# Tuning a minibinder against a DUF4325 domain-containing protein

The starting design was a 70-residue minibinder that sat with its second helix against a DUF4325 domain-containing protein from Gammaproteobacteria. All structures and binding effects here came from computation, with nothing measured at the bench.

Target sequence: MSIIINVGEEFYPRPAGRFYTDGSHSGQRFREEILVPAISQLGTNDKLIVDFSTVTMAGSSFLEESFGGLIRKRKITKEHLLNILEIITKRKIIKERVYEYINDAKPD

Starting binder: QVAFIRERLREFIRENPGLSRAEYEDFFGDKVEEENPEAFGSRASRDASLRRAHEAYQELFRKLLAELLQ

Modelled complex:
Amino acid sequence: MSIIINVGEEFYPRPAGRFYTDGSHSGQRFREEILVPAISQLGTNDKLIVDFSTVTMAGSSFLEESFGGLIRKRKITKEHLLNILEIITKRKIIKERVYEYINDAKPD
Amino acid sequence: QVAFIRERLREFIRENPGLSRAEYEDFFGDKVEEENPEAFGSRASRDASLRRAHEAYQELFRKLLAELLQ
């Protein structure tokens, strides 16, 4: 079953920061506690829909650690991630940065 | 220079009151990168060295924020 994550309501309306030590709503926390579990629950042909429509601001460190970190730290292939991921946003820059970070990330 | 960055950060806080320290660090960092693209390049197109440089700027912003939010 496809999974929809409303970031602003289920996580935070202004996520920022990279690591757990940066605060409660950082990219490392979003990746580890929300994205990874959701990805592990997807079935064949399911989509992971990450909805930023209720987010007022999203920091670049948050976005890169959340999505680039899937490839760098959790070894998810960029081909798999691009196949399952859909981004909903009122602000095109968020979607553009997420895909830029996915495309540029390399496994650690 | 640090003094210039401090003045810019003070202005950013005035324009955007009520944010957390991490929010100021991340959002102000984005503003600085947009205004100085030649100094940073694209964060996503760089390797671990660029991430270390980014961490150093985050630490500078963190220290300045501790000073300015006191």

On that helix, Asp26 hydrogen-bonded to the backbone of target Gly17, Ser60, Ser61 and Phe62, and to the Ser61 side chain. Phe27 lay across the neighboring target loops, Asp30 bonded to target Ser60, and Glu34 formed a salt bridge with target Arg97. In the binder loop that followed, Ser42 bonded to target Glu100, while Arg43 sat near the like-charged target Arg18.

## Trial 1: D30W + E34W

Tryptophans replaced the acids that held target Ser60 and Arg97. In silico, affinity declined relative to the starting design. No reliable pose emerged, plausibly because bulky rings could not reproduce the hydrogen bonds and charge pairing of the carboxylates.

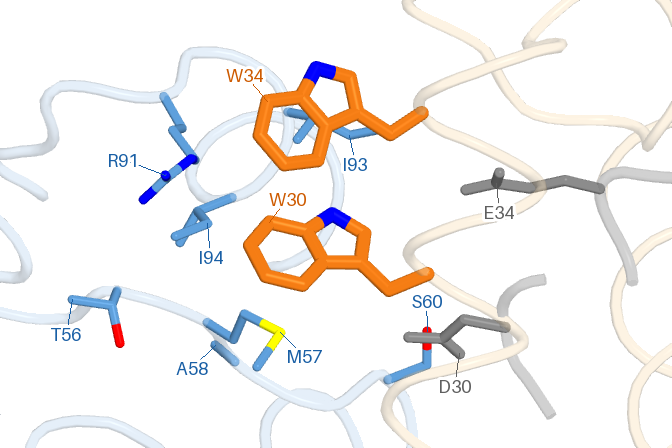
D30W + E34W near target Met57, Ser60 and Ile93, with old side chains gray, new ones orange and target residues blue. The close-ups each come from a single predicted structure, whose polar contacts are dashed; the text follows the consensus of the predictions, so the two can differ.

## Trial 2: E23W + A44M

Glu23 rested on target Ala16, and Ala44 grazed target Glu100. Predicted binding deteriorated versus the starting design. The variant had no dependable placement, so crowding by either larger side chain was only a guess.

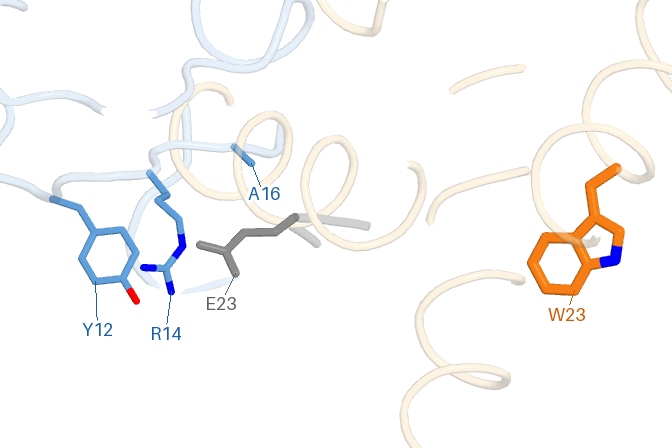
E23W, laid onto the earlier pose, with target Tyr12, Arg14 and Ala16.

## Trial 3: F27Y + H54Y

Phe27 covered target Arg14, Ala16 and Met57 through Gly59, while His54, in the third helix, had no lasting target contact. With both tyrosines engineered in, the target was expected to find the binder a looser partner. The pose was uncertain. The added hydroxyl at 27 may have fitted poorly, but H54Y could also have contributed.

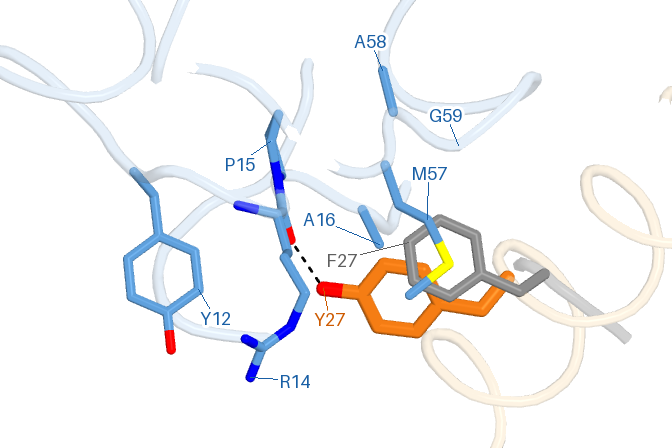
F27Y beside target Arg14, Ala16, Met57 and Gly59.

## Trial 4: L19F + A44S

Both positions lay in loops, with Leu19 brushing target Arg14 and Ala44 brushing target Glu100. The pair seemed to enhance predicted affinity greatly, and both changes were carried forward.

Phe19 packed against Arg14, and Ser44 hydrogen-bonded to Glu100. An aromatic ring offers arginine a broad face, and a hydroxyl can donate to a carboxylate, so either could have supplied the gain.

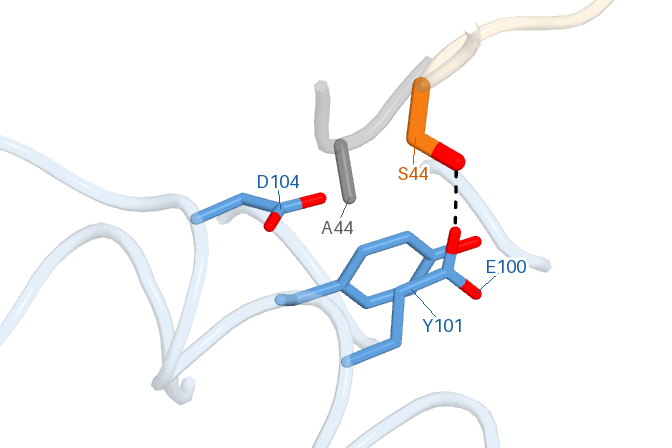
A44S with target Glu100, Tyr101 and Asp104.

## Trial 5: D26E + F27Y

Asp26 bonded to the target backbone around Gly17 and Ser61, and Phe27 covered the adjacent loops. Computed affinity fell far below that of the best design so far, with no trustworthy pose. Glutamate kept the charge, but its extra carbon may have misplaced the carboxylate. F27Y had already appeared in a losing pair, however, so the cause stayed ambiguous.

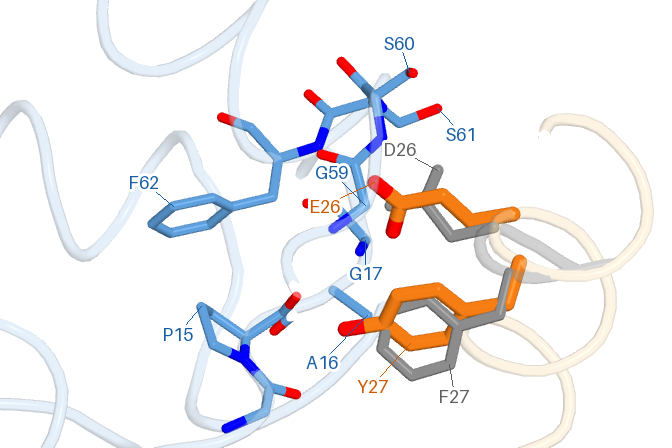
D26E + F27Y, laid onto the earlier pose, with target Ala16, Gly17, Met57 and Ser61.

## Trial 6: E34Y + R43Y

Glu34 paired with target Arg97. Arg43, though close to target Arg18, packed on target Ser60 and Tyr101. Modelled binding deteriorated versus the best design so far.

The pose shifted, leaving Tyr34 skimming target Lys90 and Arg91 and Tyr43 without a steady partner. Binder Phe12 reached target Met57, but Glu23 lost a salt bridge it had been making with target Arg14. Any relief from repulsion at 43 apparently did not cover the losses.

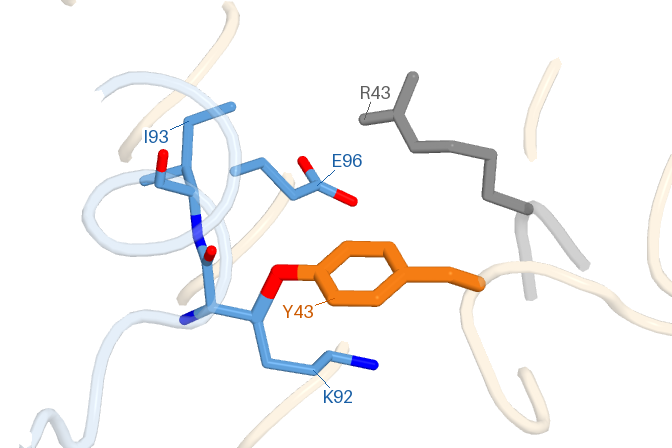
R43Y, with the old binder laid onto the new pose, near target Lys92, Ile93 and Glu96.

## Trial 7: V32L + F61I

Neither Val32 in the second helix nor binder Phe61 in the third touched the target consistently. With these changes, the target was predicted to find the binder a much tighter partner, and both were kept.

The new side chains made no steady target contact either. Instead, Arg43 gained a hydrogen bond to target Ser60, while Ser44 packed on target Glu100 and bonded to target Asp104. Repacking within the binder may have positioned that loop better.

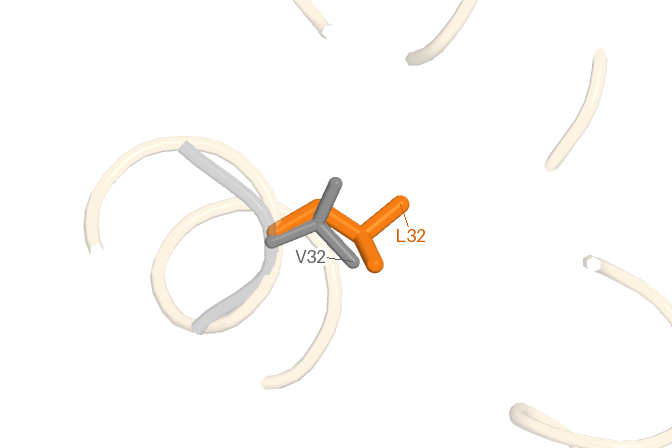
V32L, with no target residue close enough to draw.

## Trial 8: G18D + F19E

Gly18 grazed target Arg14, and Phe19 now packed on both Arg14 and target Met57. The two acids seemed to diminish predicted affinity sharply.

Asp18 found no partner. Glu19 did form a salt bridge with Arg14, but Glu23 lost its own, and the bonds from Arg43 to target Ser60 and Ser44 to target Asp104 disappeared. The variant probably gave up ring packing merely to move a salt bridge, and losing glycine may also have strained the loop.

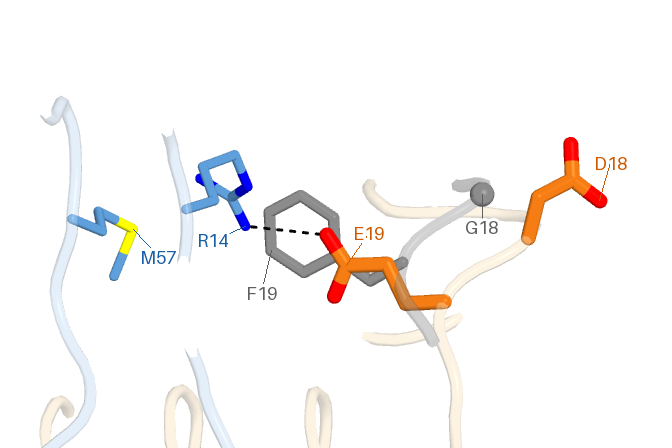
G18D + F19E with target Arg14 and Met57.

## Trial 9: A22D + F27M

Binder Ala22 had been packing on target Asp22, and Phe27 spanned the target loops around Ala16 and Met57. In silico, affinity dropped below that of the best design so far.

The binder adopted a different pose, with its new Asp22 barely reaching target Ser60 and Met27 packing only on Met57. Repulsion between the binder's and target's aspartates was a plausible trigger, though it was not tested separately.

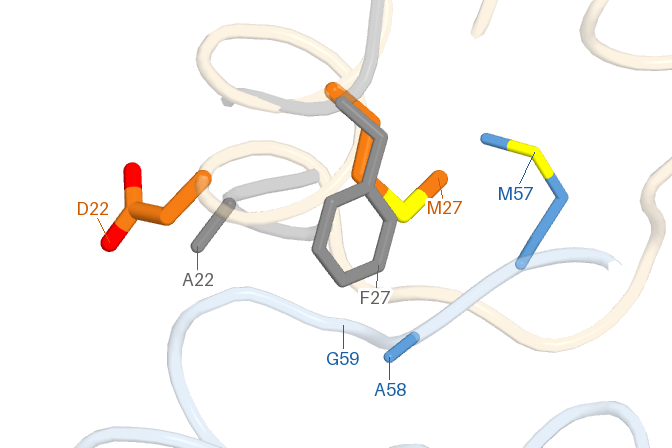
A22D + F27M, with the old binder laid onto the new pose, near target Met57, Ala58 and Gly59.

## Trial 10: E23D + E34D

Glu23 formed a salt bridge with target Arg14 and packed on target Ala16, while Glu34 bridged to target Arg97. Shortening both made predicted binding deteriorate steeply.

Asp23 kept only the Ala16 contact, and Asp34 had no stable partner. The pose shifted, costing Asp26 its bond to the backbone of target Phe62. With the charges unchanged, reach was the likely problem.

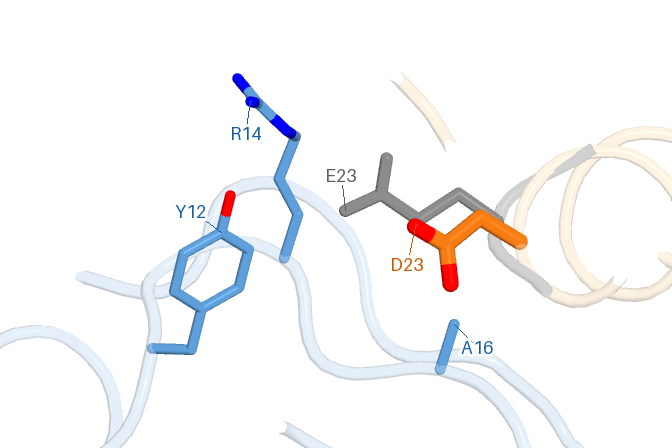
E23D with target Tyr12, Arg14 and Ala16.

## Trial 11: E23G + E34R

The same glutamates, paired with target Arg14 and Arg97, now became glycine and arginine. The target was expected to find this a far looser partner than the best design so far.

Gly23 scarcely touched target Ala16, Arg34 put a positive charge beside Arg97, and Arg43 lost its bond to target Ser60. Removing one attraction while reversing another probably explained the drop.

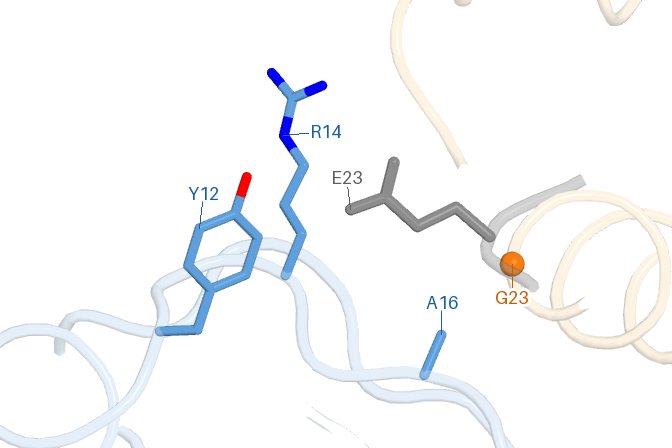
E23G with target Tyr12, Arg14 and Ala16.

## Trial 12: S44A + D47S

Ser44 hydrogen-bonded to target Glu100 and Asp104, whereas Asp47, in the same loop, had no steady target contact. The pair seemed to diminish predicted affinity.

Ala44 still packed on Glu100 and bonded to it through its backbone, but the Asp104 bond was gone, and Ser47 stayed clear of the target. Arg43 lost a bond to target Ser61 and traded the proximity of target Arg18 for that of Arg97. This fitted a useful hydroxyl at 44 without isolating it.

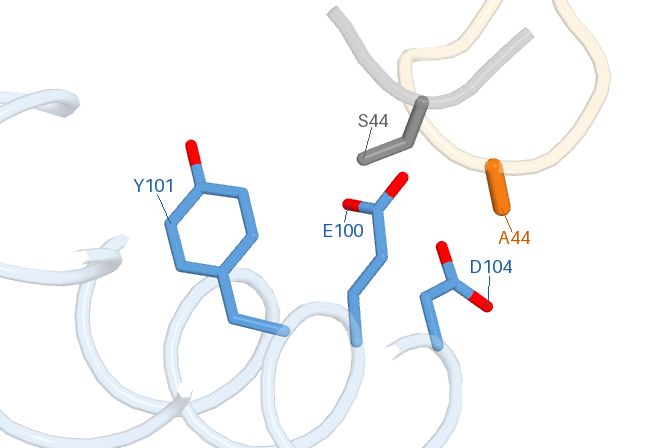
S44A with target Glu100, Tyr101 and Asp104.

## Trial 13: D30S + E34D

Asp30 bonded to target Ser60 and, like Glu34, now formed a salt bridge with target Arg97. Computed affinity declined relative to the best design so far.

Ser30 preserved the hydrogen bonds but not the charge pairing. Asp34 reached Arg97 this time, though without packing on it, and Glu33 gained a bridge to the same arginine. That apparently did not make up for the charge lost at 30 and the packing lost at both positions.

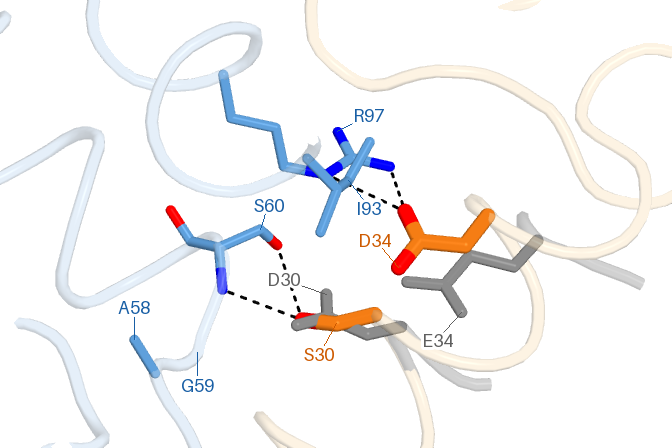
D30S + E34D with target Ser60, Ile93 and Arg97.

## Trial 14: F19L + E38N

Phe19 lay against target Arg14 and Met57, and loop residue Glu38 had no regular target contact. Modelled binding deteriorated badly versus the best design so far.

Leu19 only brushed Arg14, Asn38 made no steady contact, and Arg43 lost its bond to target Ser60. Together with trials 4 and 8, this suggested a preference for a ring at 19, although each comparison included another change.

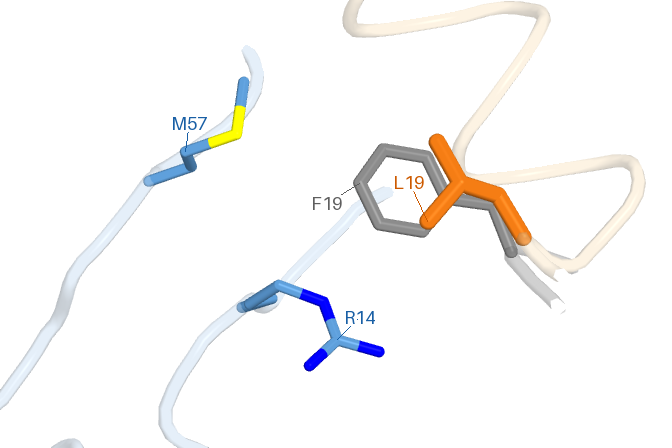
F19L with target Arg14 and Met57.

## Trial 15: E25L + F27G

Glu25 had no lasting target contact, while Phe27 packed broadly on target Arg14, Ala16 and Met57 through Gly59. The target was predicted to find this variant a tighter partner, and both changes were carried forward.

Leu25 stayed off the target, and Gly27 barely met Met57. Ala22 gained packing on target Ala16, Glu23 on Met57, and Asp30 on target Arg97. Meanwhile, Phe19 left Met57, and Asp26 lost its bonds to the backbone of target Ser60 and Phe62. Removing the ring may have let the helix settle differently, or leucine may have stabilized it; the contacts did not clearly explain the gain.

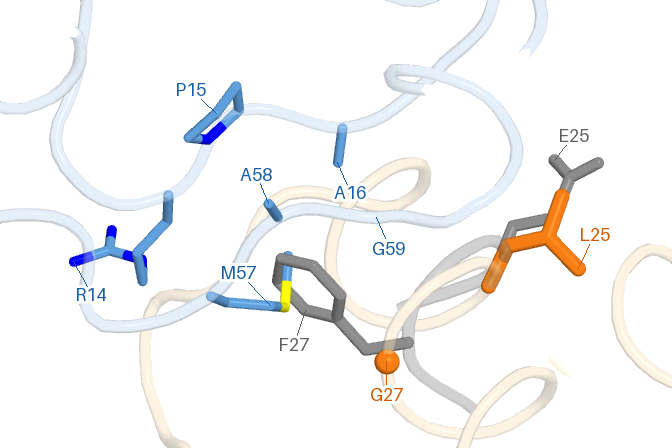
E25L + F27G with target Arg14, Ala16, Met57 and Gly59.

## Trial 16: A22L + E34K

Ala22 sat against target Ala16, and Glu34 paired with target Arg97. These changes seemed to diminish predicted affinity severely, and no convincing pose remained. Leucine may have been too large for its spot, while lysine would be expected to repel Arg97.

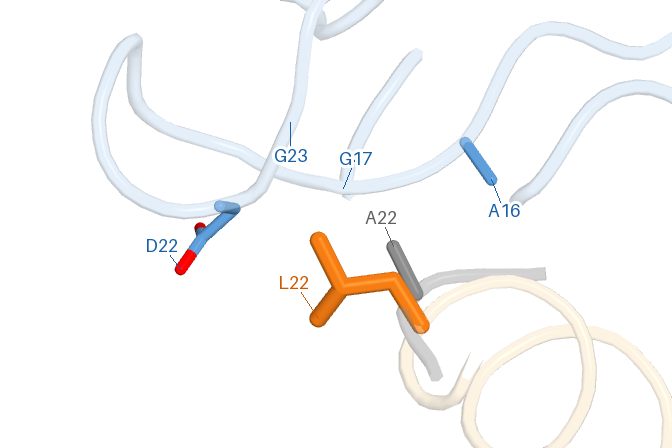
A22L with target Ala16, Gly17, Asp22 and Gly23.

## Trial 17: E23V + D26S

Glu23 bridged to target Arg14 and packed on target Ala16 and Met57, while Asp26 bonded to target Gly17 and Ser61. In silico, affinity fell far below that of the best design so far. The binder could not be placed reliably, probably because neither replacement could do a carboxylate's job.

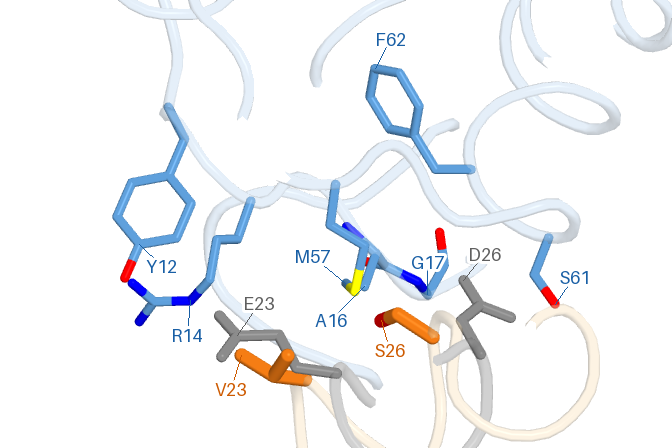
E23V + D26S, laid onto the earlier pose, with target Arg14, Gly17, Met57 and Ser61.

## Trial 18: D26A + E33M

Asp26 held the backbone of target Gly17 and Ser61, and Glu33 formed a salt bridge with target Arg97. Predicted binding deteriorated markedly versus the best design so far.

Ala26 only skimmed target Ala16, Met57 and Gly59, and Met33 grazed Arg97. Glu23 gained a bond to target Tyr12, but Asp30 lost its bonds to target Ser60. This suggested that the acids also helped hold their neighbor in place.

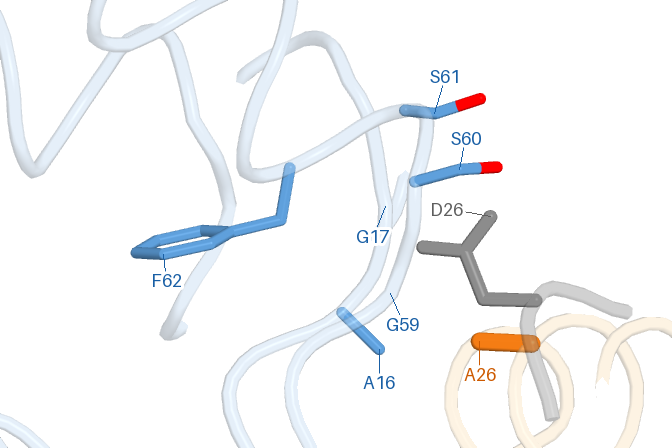
D26A with target Ala16, Gly17, Ser60 and Ser61.

## The resulting design

The best design came from trial 15 and carried L19F + E25L + F27G + V32L + A44S + F61I. Its predicted binding was far better than the start's, with a confidently modelled interface.

Final binder: QVAFIRERLREFIRENPGFSRAEYLDGFGDKLEEENPEAFGSRSSRDASLRRAHEAYQELIRKLLAELLQ

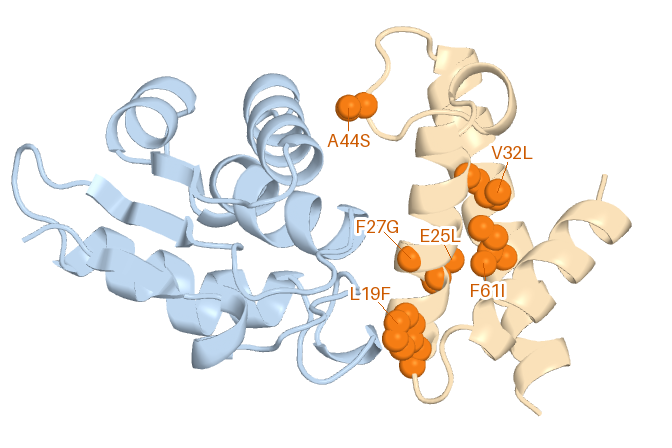
The final complex, with the target pale blue, the binder pale orange and side chains that differ from the start as orange spheres.

## What this target wants

The predictions favored an acidic face on the binder's second helix. Asp26 accepted hydrogen bonds from target Gly17 and Ser61, Glu23 reached target Arg14, and Asp30 held target Ser60 while joining Glu33 and Glu34 around target Arg97. Length appeared to matter alongside charge, with aspartate preferred at 26 and glutamate at 23 and 34.

Around those acids, the models favored an aromatic ring at 19 against target Arg14, a small residue at 22, and a hydroxyl at 44 near target Glu100 and Asp104. Arg43 bonded to target Ser60 and Ser61 despite the nearby positive charge. Position 27 did not need its ring, at least alongside Leu25, and the pair Leu32 and Ile61 helped without touching the target.

The predictions argued against positive charge at 34, bulky aromatics in place of the acids, and giving up the ring at 19 for a salt bridge. Since every trial combined two changes, these single-position preferences remain inferences.